# Design review: a minibinder against flavodoxin

The target is a flavodoxin from Actinomycetota: MRALVVYESMFGNTQAIAESIAKGLAESMDVEILEVSSAPSVIADIELLVVGGPTHQFGMSRPQSREAAFKETDKALVSESIGIREWIKAVRIDVPALACSTFDTKVEKPPLPGAASKKAEKKLRKKGVRIVLEAETFDVDGMTGPLIDGELERAHVWGETLASAAAVPTGA

The starting design is a helical minibinder of 64 residues: SKKLNKLYKDVKKKAKGLNPREIKYMKMEWKKVKNALEAGDKDFTDDDVLYFKAWDMVVRELFL

Folding the sequences together gives this model.
Amino acid sequence: MRALVVYESMFGNTQAIAESIAKGLAESMDVEILEVSSAPSVIADIELLVVGGPTHQFGMSRPQSREAAFKETDKALVSESIGIREWIKAVRIDVPALACSTFDTKVEKPPLPGAASKKAEKKLRKKGVRIVLEAETFDVDGMTGPLIDGELERAHVWGETLASAAAVPTGA
Amino acid sequence: SKKLNKLYKDVKKKAKGLNPREIKYMKMEWKKVKNALEAGDKDFTDDDVLYFKAWDMVVRELFL
Repeated sequence: MRALVVYESMFGNTQAIAESIAKGLAESMDVEILEVSSAPSVIADIELLVVGGPTHQFGMSRPQSREAAFKETDKALVSESIGIREWIKAVRIDVPALACSTFDTKVEKPPLPGAASKKAEKKLRKKGVRIVLEAETFDVDGMTGPLIDGELERAHVWGETLASAAAVPTGA
Repeated sequence: SKKLNKLYKDVKKKAKGLNPREIKYMKMEWKKVKNALEAGDKDFTDDDVLYFKAWDMVVRELFL
């Protein structure tokens, strides 16, 4: 079985989570991991799609929030051009009922509402995917990180669980 | 109103446990969301708007 992990990241925290998820998946699947600007415009010949990005103002990043993130650092952002919002809008999925799950990274405190993974999940359902695990949030300490202790290990386990969930045949 | 009062009480309880760094971040995010809503951003759901109203009440009461 083949999986594709597509991620958006500003400061590297979401990239680290995506890499840990991919390691968990790779215990039982063939896995490709791509930063969103390198991701294909047409999805075919895979059995699992995993999409993740940082949470900005209740949801997926926007050009303005990415521009603001750029101003917070002297270093290049991991994702400098598009985010998962734009990619999900444009992507064509040529796999019927493609097994899919979403994740996000989000500041742990304050516990603000909303998650990029939940917004991405909703939009991907409109593209006909089959959600196999509910949208999952991984916590970050402050705006730029680091990840909260234990979140990389939790992401690895979540990846293992995804592989098992994707292996279950659709009944209908 | 009944939903708003429940959300307000929940948000206020959580806000009282925040340290100064977390309060600064909350005020920054509150301002960004406020500006996005005033600009007519359509990605916010009715539930998001209701939760922001609860948040706005708490920020104005405790942190402004």

The site is built mostly from target loops. One carries Q57, F58 and R62, another runs from K109 through the nonpolar P110, P111, L112 and P113, and a further one presents D141 and M143. Target helices add the positive charges of R85 and K119. The binder meets this surface mainly with helix 2, helix 3 and the loop between them.

All structures here are computer models, and every effect on binding is predicted from them rather than measured. Each mutant is made from the best design so far, the incumbent, and compared with it.

## The target's K109 to P113 loop

E22Q removes the charge from binder E22, a helix 2 residue that lies against target K109. Benchmarked against the incumbent, the mutant ranks about equally for predicted binding and is set aside. Glutamine rests on K109 as glutamate does, which suggests that this contact does not depend on a negative charge.

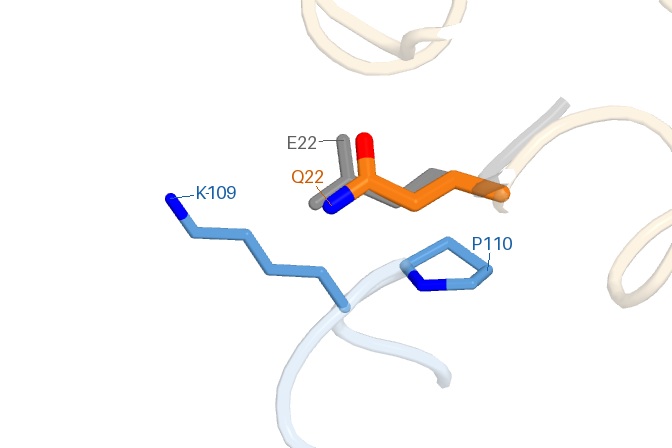
E22Q beside target K109 and P110, with the old side chain in gray, the new one in orange and target residues in blue. The close-ups each come from a single predicted structure, whose polar contacts are dashed; only those that persist from model to model count as bonds in the text.

E22H replaces the same neighbor of target K109 with an imidazole ring. On this prediction, the mutation would make binding little different. Histidine has no well-defined placement in the model, so the contact at position 22 probably contributes little. E22 stays.

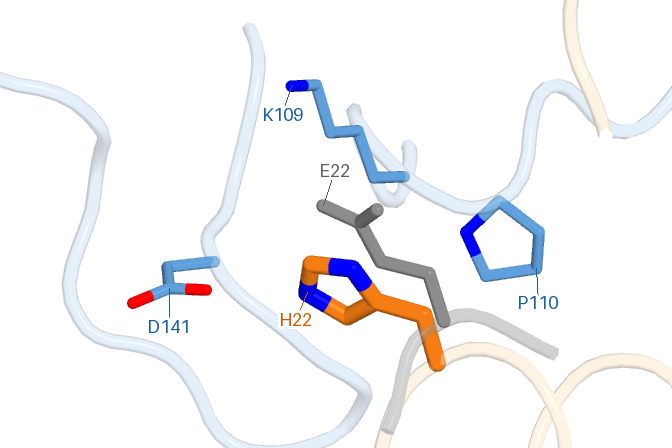
E22H with target K109, P110 and D141.

Y51V puts a small branched side chain on binder helix 3, where tyrosine leans on target P113. Engineered into the incumbent, it is predicted to roughly preserve binding, and it is not carried forward. The valine cannot be placed with confidence, so the ring's contact with P113 appears dispensable in the starting design.

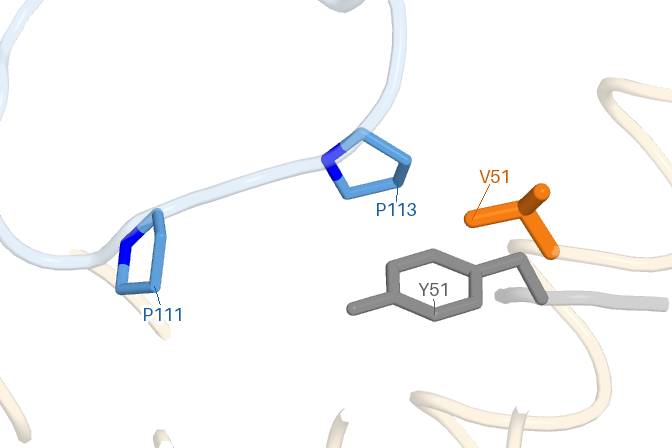
Y51V with target P111 and P113.

## Around target Q57, F58 and K119

K32G removes the side chain of binder K32, which sits on helix 2 against target Q57. The mutant ranks far above the incumbent for predicted binding and takes its place.

Glycine only grazes Q57, and the gains appear elsewhere. Binder E29 now lies against target Q57 and hydrogen bonds to its backbone, while binder K24 forms a salt bridge with target E72. Glycine usually costs a helix some stability, so a likely explanation is that the lysine is an obstruction whose removal lets helix 2 seat better.

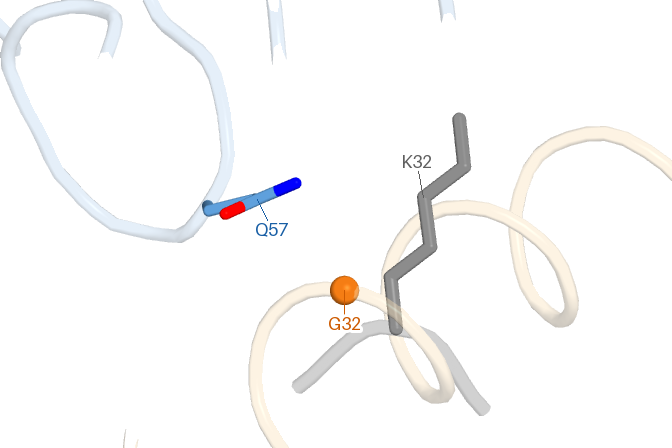
K32G with target Q57.

D48E adds a methylene group to binder D48, a helix 3 residue that touches target F58 and pairs with target K119. On this prediction, the mutation would make binding stronger, and the incumbent becomes K32G+D48E.

Glutamate keeps the same partners. Elsewhere, binder Y51 gains contact with target L112, and binder F44 loses contact with target R62. The longer side chain may reach K119 more comfortably, allowing helix 3 to settle against the nonpolar loop.

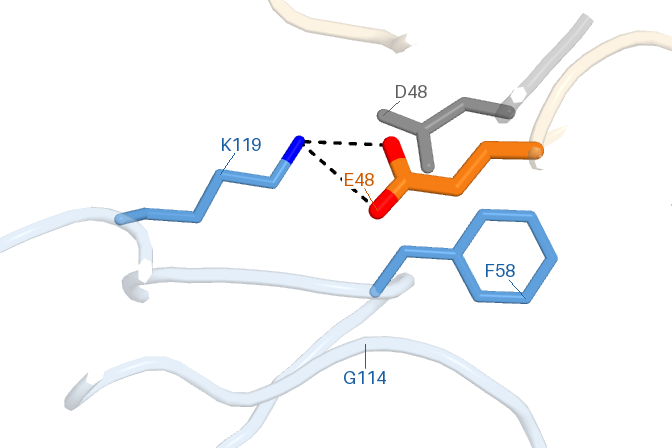
D48E with target F58, G114 and K119.

## Along binder helix 2

M26F places an aromatic ring where binder M26 rests on target P110. Built into the incumbent, it leaves predicted binding about where it is. Phenylalanine reaches target L112 as well as P110, and binder F44 regains target R62, but a backbone hydrogen bond between binder D43 and target K119 disappears. These changes may offset one another, and M26 stays.

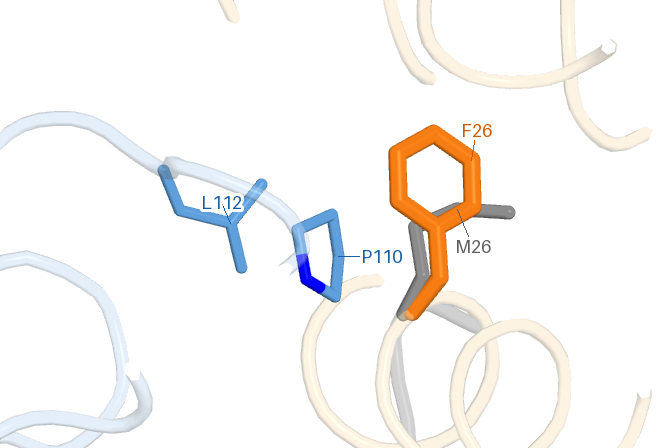
M26F with target P110 and L112.

R21S shortens binder R21, which pairs with target D141 in the starting design but has no stable target contact in this incumbent. The mutant ranks about level for predicted binding and is not adopted. Serine finds no lasting partner either, consistent with exchanging one idle side chain for another. Binder M28 picks up target A68 and binder F44 picks up target R62, without evident benefit.

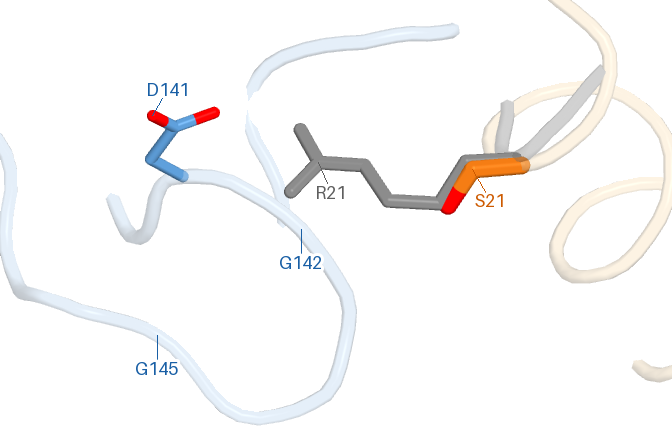
R21S with target D141, G142 and G145.

V33S puts a small polar residue where binder V33 sits against target Q57 and F58. On this prediction, binding would be much the same, so V33 remains.

Serine touches the same residues. Binder E29 gains hydrogen bonds to target H56 and Q57 and shifts its packing from Q57 to H56, while binder Y25 and Y51 lose target P110 and L112, respectively. The polar gains plausibly balance the lost nonpolar contact.

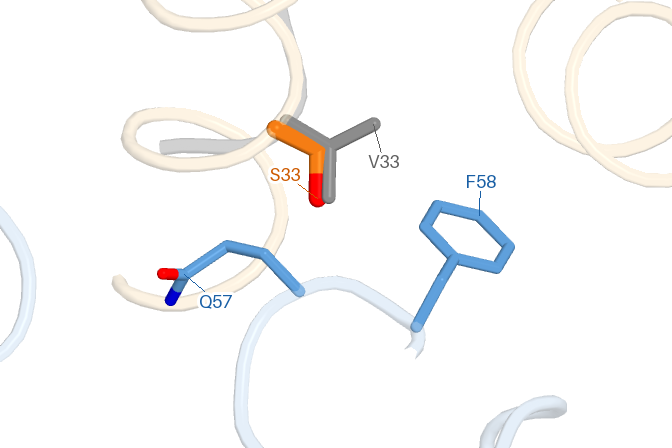
V33S with target Q57 and F58.

A36R introduces a long, positive side chain at binder A36, which only brushes target R62. Engineered into the incumbent, the mutation tightens predicted binding, and K32G+A36R+D48E becomes the new incumbent.

Arginine hydrogen bonds to target Q57 and lies along R62 despite their like charges, an arrangement that flat guanidinium groups can tolerate. Farther along the helix, binder R21 gains a hydrogen bond to the backbone of target D141, and binder M28 meets target A68 and E72. Binder D43 gives up its links to target K119 and K123. The benefit may therefore come partly from how the whole helix sits.

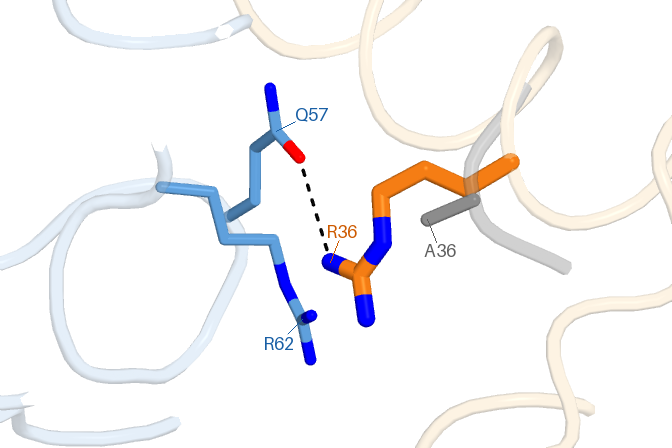
A36R with target Q57 and R62.

## The target's D141 to M143 loop

R21N changes a binder arginine that now lies against target D141, forming a salt bridge with it and a hydrogen bond to its backbone. Benchmarked against the incumbent, the mutant ranks about equally for predicted binding, and R21 is retained. Asparagine holds no steady contact with the target. The arginine's interactions seem to bring little net benefit, perhaps because they barely repay the cost of ordering and desolvating it.

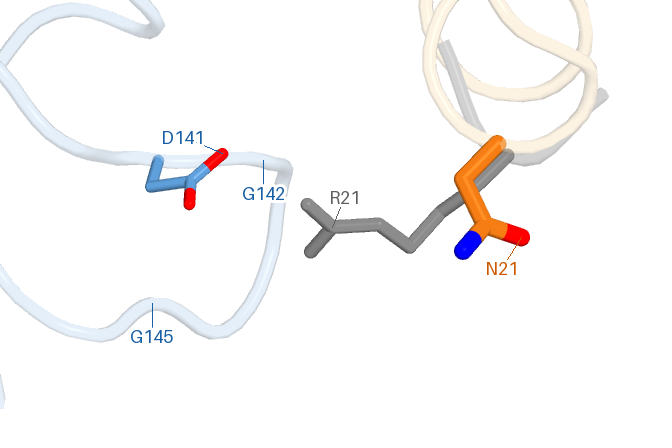
R21N with target D141, G142 and G145.

Y25M substitutes a flexible chain for the ring of binder Y25, which nestles among target V107, P110 and M143. On this prediction, the mutation would make binding weaker, so Y25 stays.

Methionine reaches the same target residues, although binder L18 loses contact with target K109. A broad, rigid ring probably fills this nonpolar patch better than a thin chain does. Keeping the same neighbors does not guarantee the same quality of fit.

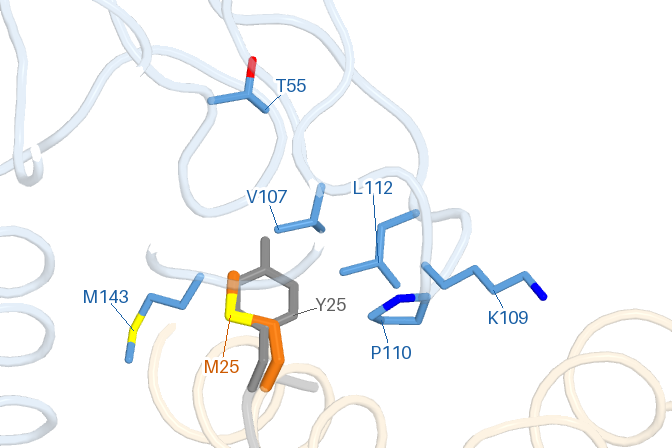
Y25M with target T55, V107, K109, P110, L112 and M143.

## The target's Q57 to Q64 stretch and binder helix 3

R36M takes the charge and polar tip from binder R36, which hydrogen bonds to target Q57 and lies along target R62. Introduced into the incumbent, it loosens predicted binding and is dropped.

Methionine still touches R62 but makes no hydrogen bond to Q57. Binder D43 recovers its links to target K119 and K123, while binder L18 leaves target K109 and binder R21 loses its bond to the backbone of target D141. Relieving the like-charge pairing apparently does not make up for what arginine provides.

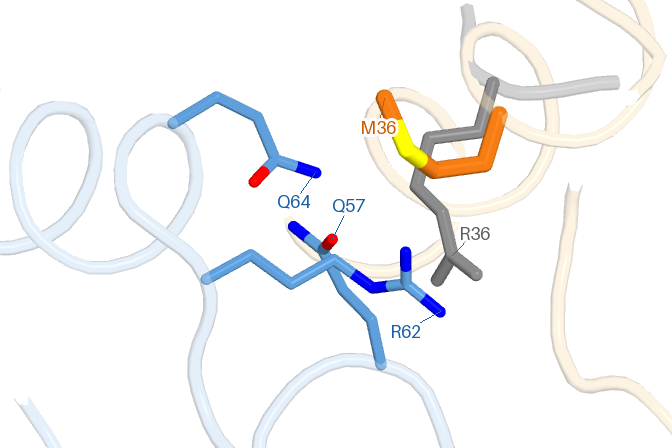
R36M with target Q57, R62 and Q64.

E48F puts an aromatic ring in place of binder E48, which rests on target F58 and forms a salt bridge with target K119. The mutant ranks far below the incumbent for predicted binding, and E48 stays.

Phenylalanine keeps F58 and adds target P113, but it cannot pair with the lysine. Binder M28 also loses target A68 and E72, and binder Y51 loses target L112. The likely cost is the missing salt bridge, together with bulk that disturbs the seating of both helices.

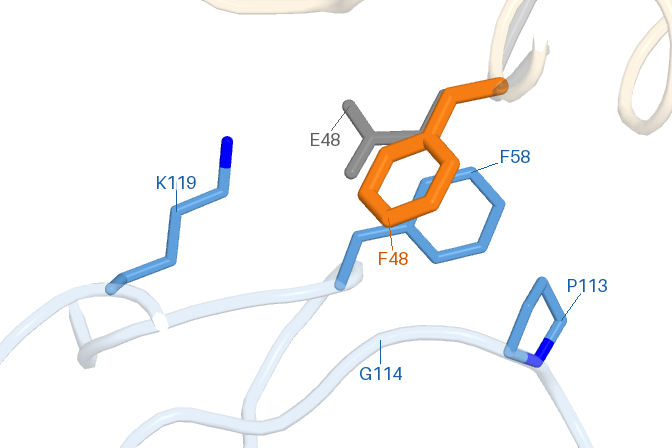
E48F with target F58, P113, G114 and K119.

Y51F removes the hydroxyl from binder Y51, whose ring now contacts target F58, L112 and P113. On this prediction, binding would be essentially unchanged, and the incumbent stands. Phenylalanine keeps all these contacts, suggesting that the hydroxyl adds little against this nonpolar surface.

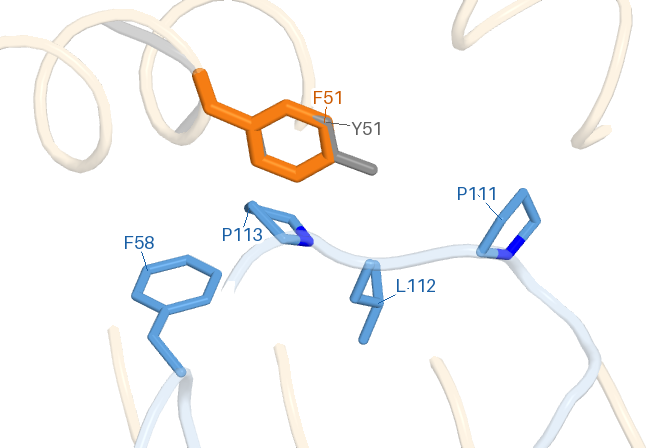
Y51F with target F58, P111, L112 and P113.

N35K adds length and positive charge at binder N35, a helix 2 position with no consistent target contact. Engineered into the incumbent, it roughly preserves predicted binding and is not kept. Lysine only skims target Q64, so the position is probably too peripheral for this change to matter.

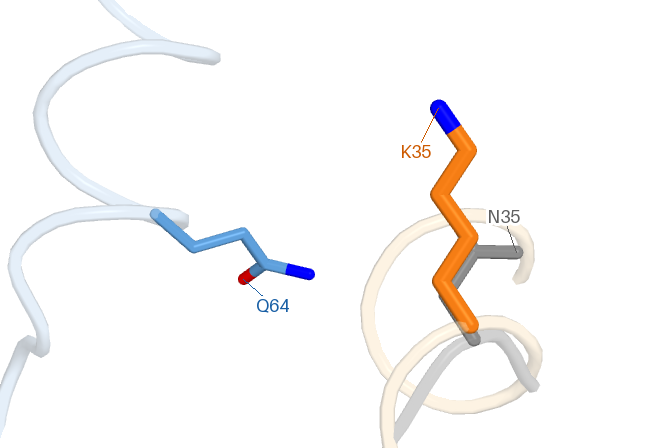
N35K with target Q64.

## Charged sites at target D141, K119 and R62

R21Y exchanges binder R21, with its salt bridge and backbone hydrogen bond to target D141, for an aromatic residue. Set against the incumbent, the mutant ranks about the same for predicted binding, and R21 remains.

Tyrosine engages a different part of the target loop, lying on G142 and hydrogen bonding to T144 and the backbone of M143. Since serine and asparagine also hold their rank without any stable contact, neither set of interactions seems to count for much.

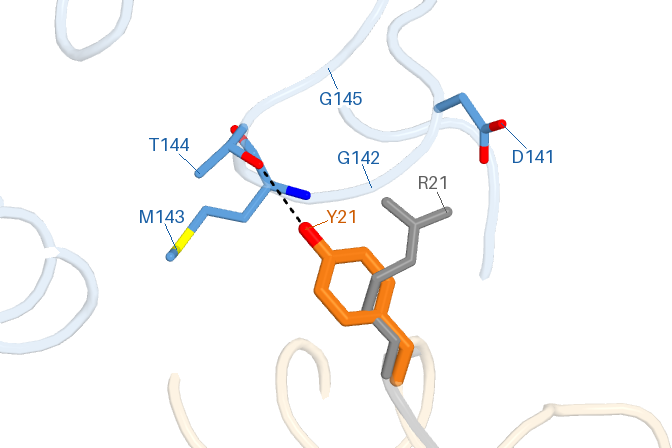
R21Y with target D141, G142, M143, T144 and G145.

E48D returns binder E48, the partner of target F58 and K119, to the aspartate of the starting design. On this prediction, the mutation would make binding weaker, so glutamate is kept.

Aspartate still touches F58 but no longer forms the salt bridge. It does make that bridge in the earlier designs, so its reach appears marginal and dependent on how the binder sits. The comparisons in both directions favor the longer acid.

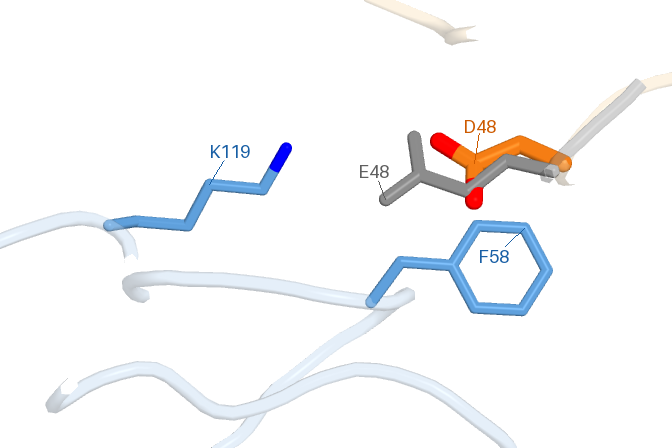
E48D with target F58 and K119.

R36Q puts a neutral amide where binder R36 hydrogen bonds to target Q57 and lies beside target R62. Built into the incumbent, it loosens predicted binding and is not adopted.

Glutamine hydrogen bonds to both Q57 and R62 and stays against R62, so the local contacts do not explain the result. As with methionine, binder L18 leaves target K109, binder R21 loses its bond to the backbone of target D141, and binder D43 regains its backbone bond with target K119. Arginine's length or charge may support a better overall pose.

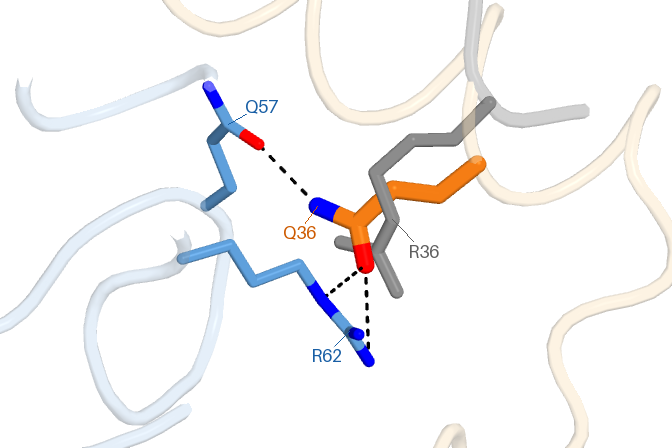
R36Q with target Q57 and R62.

## The whole interface

The best design is K32G+A36R+D48E, which ranks far above the starting design for predicted binding and has a confidently modelled interface.

Its sequence is: SKKLNKLYKDVKKKAKGLNPREIKYMKMEWKGVKNRLEAGDKDFTDDEVLYFKAWDMVVRELFL

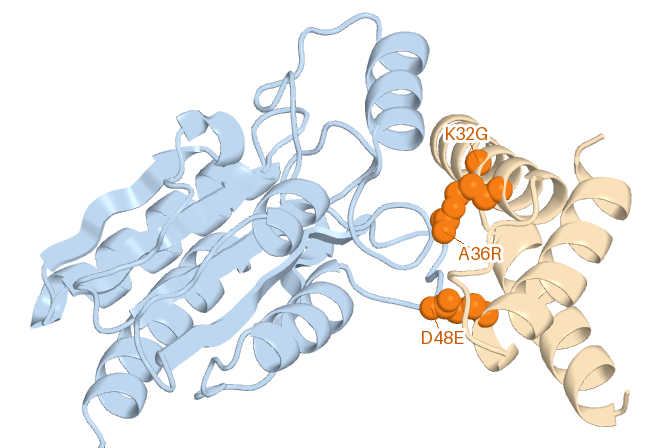
The whole final complex, with the target in pale blue, the binder in pale orange and the side chains that differ from the start as orange spheres.

## What this target wants from a binder

On binder helix 2, the predictions favor a broad ring at position 25, where tyrosine covers target V107, P110 and M143. They favor glycine over lysine at 32, probably to leave room at target Q57, although other small residues are untested. At 36 they favor arginine against target Q57 and R62. On helix 3 they favor glutamate at 48, an acid long enough to lie on target F58 and still pair with target K119.

Binder positions 21, 22, 26, 33, 35 and 51 tolerate the substitutions tried, with no clear predicted gain. Binder F44 and W55 cover target F58, binder E29 bonds to the backbone of target Q57, and binder K24 and D43 form salt bridges. These residues are not mutated here, so their importance is inferred from the model alone.

The predictions argue most strongly against lysine at binder position 32 and phenylalanine at 48. They also disfavor shortening the acid at 48, trading the ring at 25 for methionine, and replacing the arginine at 36 with a neutral residue, even though it sits beside a positive charge on the target.